# Designing a nanobody against an Aip3p/Bud6 domain protein

The target is an Aip3p/Bud6 N-terminal domain-containing protein from Agaricales, possibly one domain of it: MFVYTQRVPGDVPTAVHALLLSTKQLQESLRLWSINQATETQVSDVYVQIGTQFNTTIHAFAYHKIDLSDIHSIPTDLRTVLEQCLAEDPSPQALALYMPEVRRVLYKLLKGLQAKQDAWKAVGGIRPMMPSESR

The starting binder is a nanobody: QWQLVESGGGLVQAGGSLRLSCTASGFTISGFAMGWYRQTAGNEREWVAFIFSSGSTVYADSVKGRFTISRDNAKNTVYLQMNSLKPEDTAVYYCAAFGSVNGVKRRYWGQGTPVTVSS

In silico complex, binder last:
Amino acid sequence: MFVYTQRVPGDVPTAVHALLLSTKQLQESLRLWSINQATETQVSDVYVQIGTQFNTTIHAFAYHKIDLSDIHSIPTDLRTVLEQCLAEDPSPQALALYMPEVRRVLYKLLKGLQAKQDAWKAVGGIRPMMPSESR
Amino acid sequence: QWQLVESGGGLVQAGGSLRLSCTASGFTISGFAMGWYRQTAGNEREWVAFIFSSGSTVYADSVKGRFTISRDNAKNTVYLQMNSLKPEDTAVYYCAAFGSVNGVKRRYWGQGTPVTVSS
């Protein structure tokens, strides 16, 4: 028996949603780290997931010939601030110091993605028909 | 060998100003978050001001509007300009650096510079 999961090419809304969800997971993993309920490795695993979702998002927009080079530095910027944060001993104080900087980087990502979704809509992009919606 | 050296501390009257400096050797601060902490006798160190490698800054509520942190990566130095000083600002002030070198976590501390604010 085979269960087919089909990815619609150029599915920008799905890719952007998955990426933004993983950034929320990163912030929660940092909060848990600050109270010793998550390890540095668990935080790093979510960062790796963000990198994967960022690549998927690049490919989804590239399908529509929309370039993300203006926010290409986001994964590197995020890694830098995470390395600074995780050099601290876990504590609520460390979280309070570093979370605003993490959010600043993530806000740049959000704003860049919004601009690209606007460009996608302007070239006639529409929510792709999902396999479950088609007949 | 790495080192962080604070300077600029001393005795000052309430309402006065001091500028603290922290110069790093043995590593470059450009990739590090840099911060100032202070400690009074019998208490834990508390953070005062932070400046990230990006240049973004964060201040403790007790010093916001009075203290300014800045960095000069070319001189490998971080500064804390302290204005409108109060007796409750009396403490030993420590410079700290937090970051990574070749994937290895690094945290560096200075030996501290005492600041006394008299009424």

Every structure and binding outcome here is computed rather than measured. Numbering runs sequentially along each chain and follows no antibody scheme.

The site is mostly helical. It mixes acidic target residues (Glu40, Glu83, Glu88, Asp89, Glu101) with nonpolar surface (Leu86, Ala87, Leu97, Tyr98), alongside Thr80, Gln84 and Arg104. The binder's CDR1 meets Gln84, CDR2 and framework Trp47 cover the area around Leu97 and Tyr98, and CDR3 lies around Ala87. Each candidate is made from, and compared with, the best design so far, called the reference.

## Ser100 to Phe and Arg107 to Asn

In CDR3, Ser100 rests against target Glu83, while Arg107 forms a salt bridge with target Asp89 and a hydrogen bond to the Ala87 backbone. What happens if we change Ser100 to Phe and Arg107 to Asn?

The candidate is predicted to bind better and becomes the reference. Phe100 covers target Glu83, Leu86 and Ala87, and Asn107 keeps the backbone bond without the salt bridge. Target Gln84 gains backbone hydrogen bonds from binder Ala33 and Ser53 and loses one from Gly31. Burying more nonpolar surface may explain the gain, but neither substitution can be credited alone.

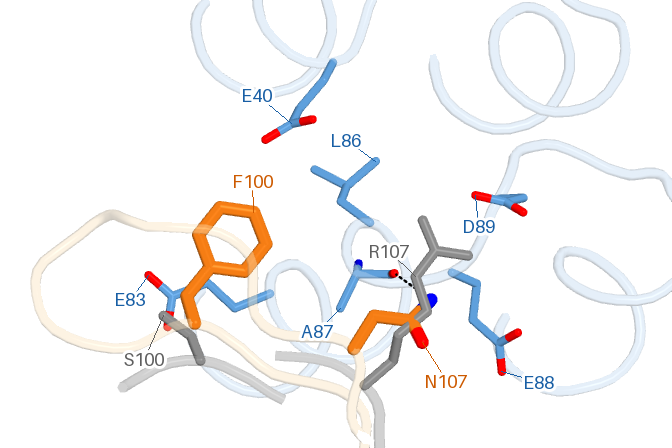
Ser100 to Phe and Arg107 to Asn near target Glu83, Leu86, Ala87 and Asp89, with old side chains gray, new ones orange and target residues blue. Dashes in these pictures mark polar contacts in a single prediction; only those that persist from model to model count as bonds in the text.

## Phe52 to Lys

Phe52 in CDR2 lies against target Tyr98 and Glu101. How does Phe52 to Lys fare between an aromatic ring and an acid?

By the model, this candidate is far less likely to bind. No reliable complex emerges, so we can only infer that a possible charge pair does not replace the ring's packing.

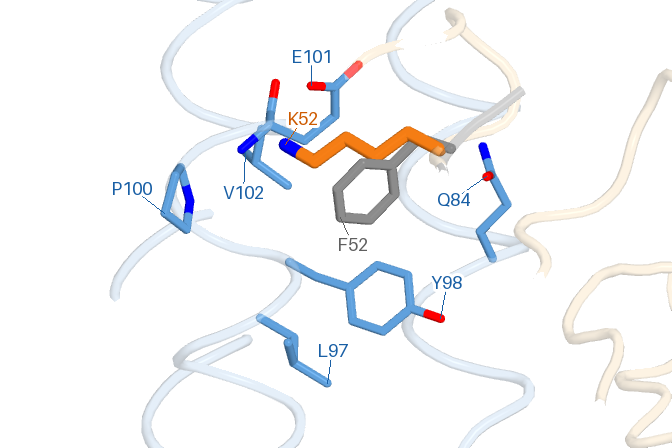
Phe52 to Lys, laid onto the reference's pose, near target Leu97, Tyr98 and Glu101.

## Phe32 to Val

Phe32 in CDR1 only grazes target Gln84. Does changing Phe32 to Val matter?

It does: predicted binding is worse. Valine also grazes Gln84, but binder Ala33 and Ser53 lose their backbone hydrogen bonds to it. The ring may support the loop shape that positions those bonds.

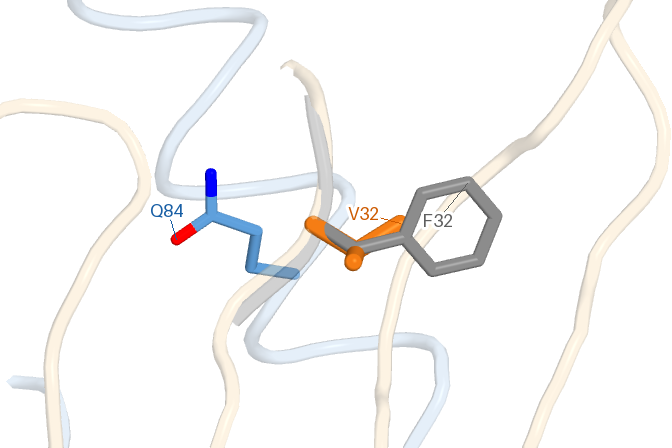
Phe32 to Val beside target Gln84.

## Ser54 to Asn and Arg106 to Glu

Ser54 in CDR2 hydrogen-bonds to target Glu101, and Arg106 in CDR3 brushes target Ala87. What should we expect from Ser54 to Asn with Arg106 to Glu?

The pair is predicted to bind worse. Both new residues keep the old contacts, yet the backbone bonds from binder Ala33 and Ser53 to target Gln84 disappear, as does the packing of binder Phe98 on Ala87. The binder may sit differently, though we cannot tell which substitution is responsible.

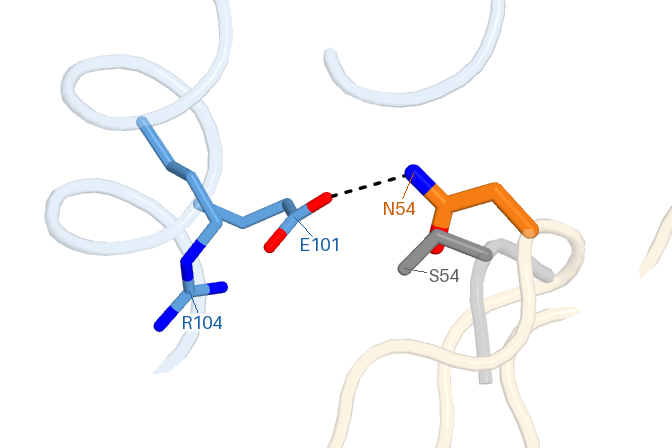
Ser54 to Asn near target Glu101 and Arg104.

## Phe98 to Val and Asn107 to Trp

In CDR3, Phe98 presses on target Ala87 and Glu88, and Asn107 bonds to the Ala87 backbone. How does the loop take Phe98 to Val and Asn107 to Trp, one shrinking and one growing?

Binding becomes far less likely, by the model, and the complex cannot be placed with confidence. Valine could leave a gap, tryptophan could crowd the backbone contact, or both.

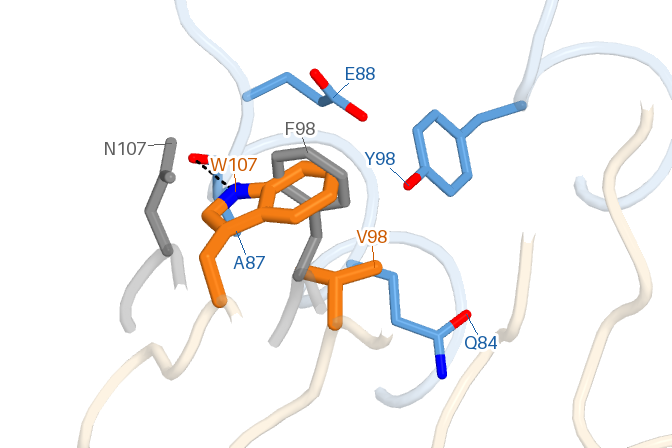
Phe98 to Val and Asn107 to Trp near target Gln84, Ala87, Glu88 and Tyr98.

## Phe100 to Tyr

Binder Phe100 covers target Glu83, Leu86 and Ala87. What does one added hydroxyl, Phe100 to Tyr, do?

Predicted binding is about the same, so the reference keeps Phe100. Tyrosine preserves the packing and adds a hydrogen bond to target Glu40. That bond may merely repay the cost of taking both polar groups away from water.

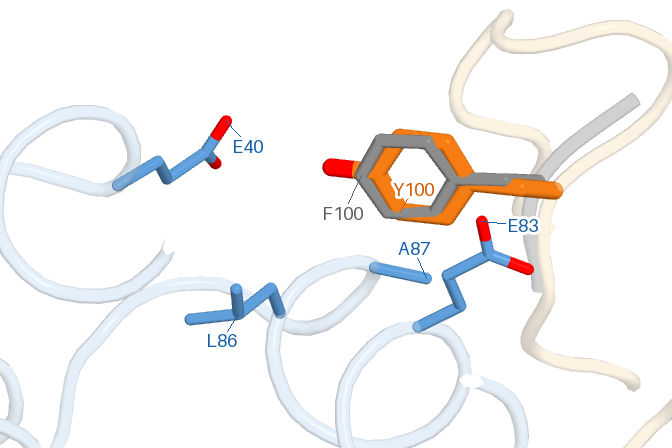
Phe100 to Tyr among target Glu40, Glu83, Leu86 and Ala87.

## Asn107 to Val

Binder Asn107 hydrogen-bonds to the backbone of target Ala87. What follows from Asn107 to Val, similar in size but nonpolar?

This candidate is predicted to bind far worse, with no dependable pose. Valine's side chain cannot donate a hydrogen bond, whereas arginine and asparagine both can, which suggests that a donor matters here.

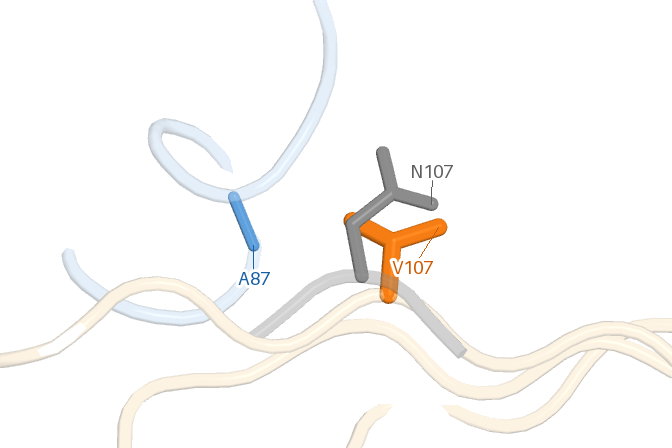
Asn107 to Val beside target Ala87.

## Ser54 to Asn

Return to binder Ser54 and its hydrogen bond to target Glu101. What does Ser54 to Asn do alone?

By the model, it makes binding far less likely and leaves the pose uncertain. The longer amide may fit poorly where a short hydroxyl suffices. The loss is milder when Arg106 to Glu accompanies it, a difference the contacts do not explain.

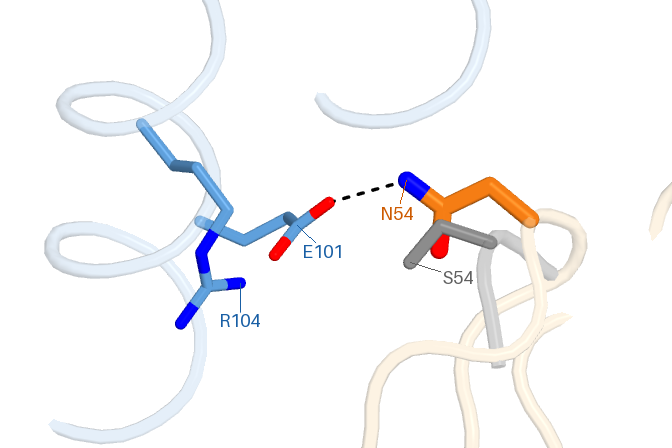
Ser54 to Asn with target Glu101 and Arg104.

## Ser53 to Leu and Phe98 to Ile

Ser53 in CDR2 bonds to target Gln84 through both backbone and side chain, while binder Phe98 lies on target Ala87 and Glu88. How do two aliphatic replacements, Ser53 to Leu and Phe98 to Ile, compare?

Together they are predicted to bind far worse, and no trustworthy structure results. One removes a bonding hydroxyl and the other a flat packing surface, so either could be the cause.

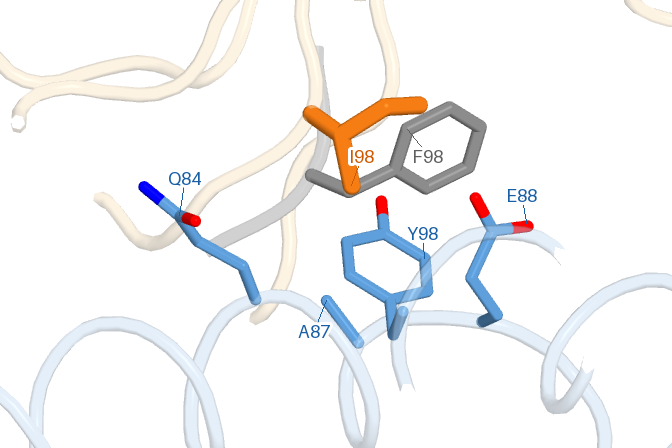
Phe98 to Ile near target Gln84, Ala87, Glu88 and Tyr98.

## Ser56 to Tyr and Phe100 to Lys

Ser56 in CDR2 hydrogen-bonds to target Glu101, and binder Phe100 contacts target Glu83, Leu86 and Ala87. On this acidic surface, what comes of Ser56 to Tyr with Phe100 to Lys?

The candidate is much less likely to bind, by the model, and has no settled placement. Tyrosine may be too bulky beside Glu101, or lysine may cover the nonpolar patch poorly. The pair does not separate these possibilities.

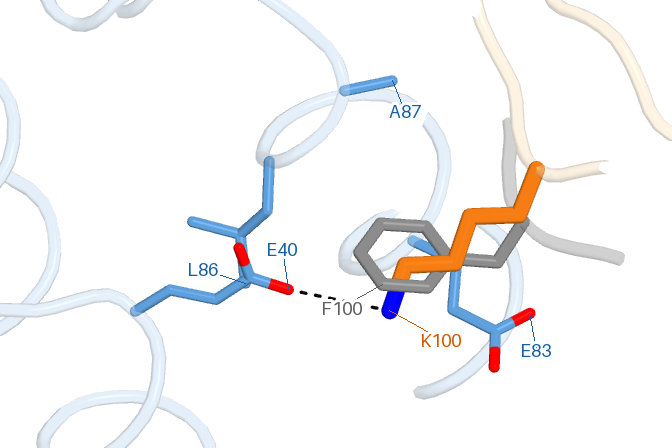
Phe100 to Lys among target Glu40, Glu83, Leu86 and Ala87.

## Phe52 to Asn

Consider binder Phe52 again, set against target Tyr98 and Glu101. What about a small, neutral, polar replacement, Phe52 to Asn?

Predicted binding is far worse, without a convincing complex. Since a charged and a neutral replacement fare alike, the probable cause is what they share: loss of the ring against Tyr98.

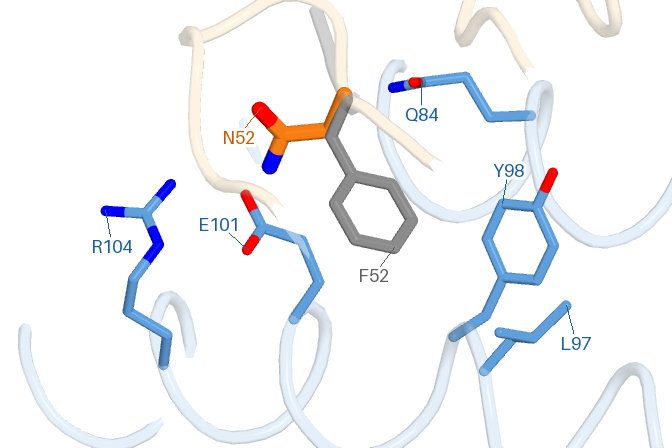
Phe52 to Asn, laid onto the reference's pose, near target Leu97, Tyr98 and Glu101.

## Thr57 to Ile

Thr57 in CDR2 makes no lasting contact with the target. Does changing Thr57 to Ile matter?

It does: the candidate is more likely to bind, by the model, and is now the reference. Ile57 has no consistent target partner either, so contacts do not explain the gain. An effect on the shape of CDR2 is one possibility.

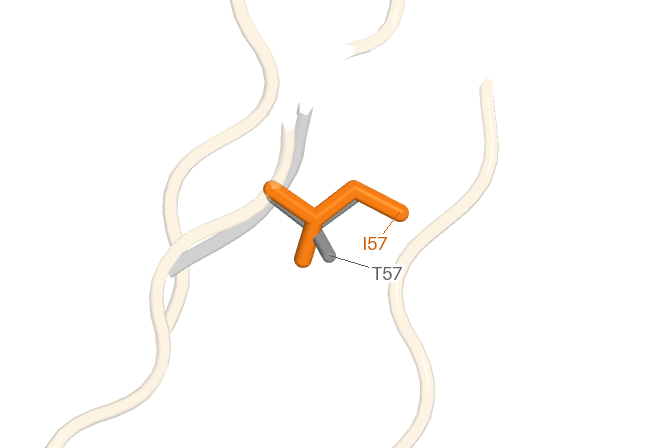
Thr57 to Ile, with no target residue close enough to draw.

## Ala33 to Phe and Gly99 to Leu

Ala33 in CDR1 nestles against target Gln84 and Tyr98 and bonds to Gln84 through its backbone. Gly99 in CDR3 skims target Glu83, Gln84 and Ala87. What does added bulk, Ala33 to Phe and Gly99 to Leu, bring?

The result is predicted to bind far worse, and its pose is unresolved. There may be too little room at one or both positions, or CDR3 may need glycine's backbone freedom.

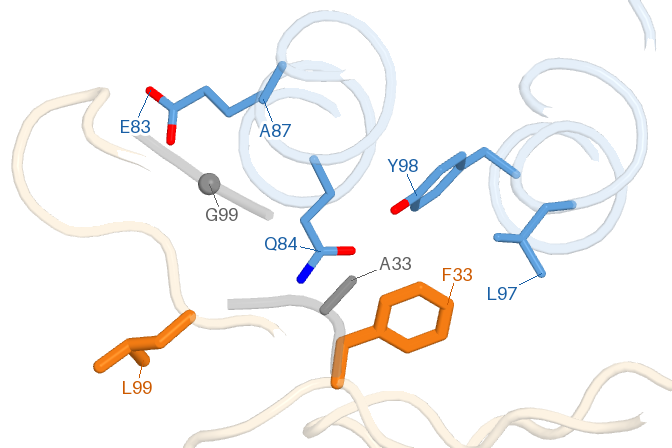
Ala33 to Phe and Gly99 to Leu near target Glu83, Gln84, Ala87 and Tyr98.

## Phe32 to Ser and Ser53 to Gln

Target Gln84 has a glancing contact with binder Phe32 and hydrogen bonds with binder Ser53. Where do Phe32 to Ser and Ser53 to Gln leave us?

By the model, binding is far less likely, with no reliable arrangement to inspect. Losing the ring may unsettle CDR1, as suspected with valine, and glutamine may be too long to reproduce serine's bonds. Their shares remain unknown.

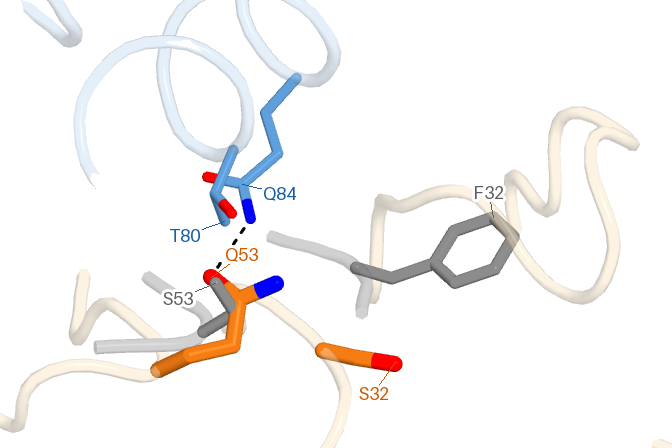
Phe32 to Ser and Ser53 to Gln near target Thr80 and Gln84.

## Phe50 to Lys

Phe50 in CDR2 sits against target Leu97 and Tyr98. What happens when Phe50 to Lys puts a charge there?

The candidate is predicted to bind better and becomes the reference. Lys50 gives up Leu97, still lies along Tyr98, and forms a salt bridge with target Glu88. Its hydrocarbon stem probably preserves some packing while its tip reaches the acid. The contrast with Phe52 to Lys suggests that a nearby acid is not enough, and that the geometry must also suit.

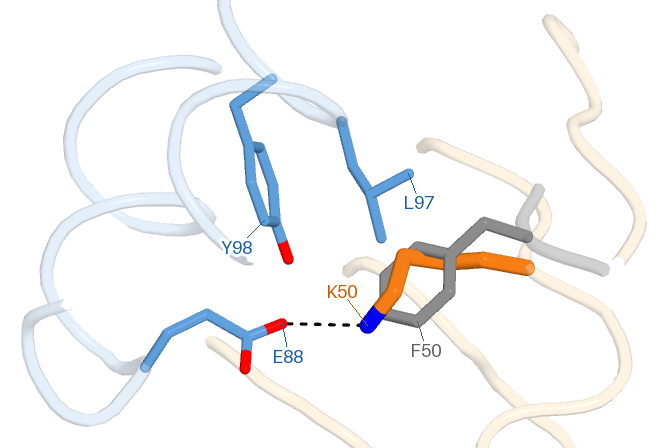
Phe50 to Lys with target Glu88, Leu97 and Tyr98.

## The resulting design

The best design overall carries Phe50 to Lys, Thr57 to Ile, Ser100 to Phe and Arg107 to Asn: QWQLVESGGGLVQAGGSLRLSCTASGFTISGFAMGWYRQTAGNEREWVAKIFSSGSIVYADSVKGRFTISRDNAKNTVYLQMNSLKPEDTAVYYCAAFGFVNGVKRNYWGQGTPVTVSS

It is predicted to bind far better than the start, although confidence in its modelled interface is only moderate.

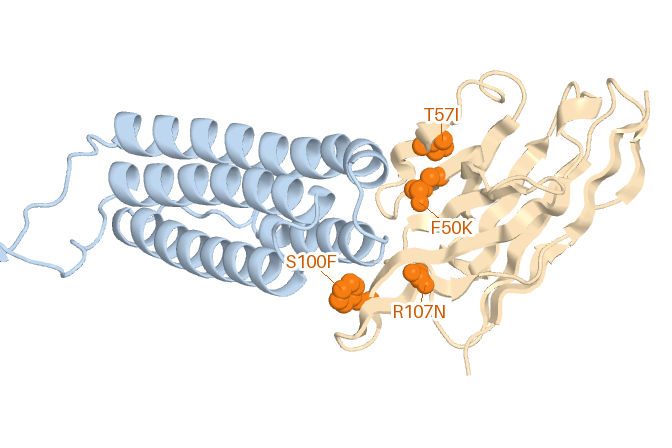
The whole final complex, with the target pale blue, the binder pale orange and side chains that differ from the start as orange spheres.

## What this target wants from a binder

The predictions favor aromatic rings on the target's nonpolar patches: binder Phe52 against target Leu97 and Tyr98, and Phe or Tyr at position 100 over target Leu86 and Ala87. Binder Phe98 probably belongs with them, though it is only ever changed alongside another residue.

Around these rings, they favor well-placed polar groups. Binder Lys50 and Lys105 pair with target Glu88 and Glu40, respectively. Short serines serve at position 53, facing target Gln84, and at 54 and 56, facing target Glu101 and Arg104. Position 107 appears to need a hydrogen-bond donor for the target's Ala87 backbone. Binder Phe32 and Ile57 are favored despite little or no direct contact.

The predictions argue against polar replacements for binder Phe52, valine at 32 or 107, and asparagine at 54. Less certainly, since the evidence comes from paired substitutions, they also argue against added bulk at 33, 53, 56 and 99.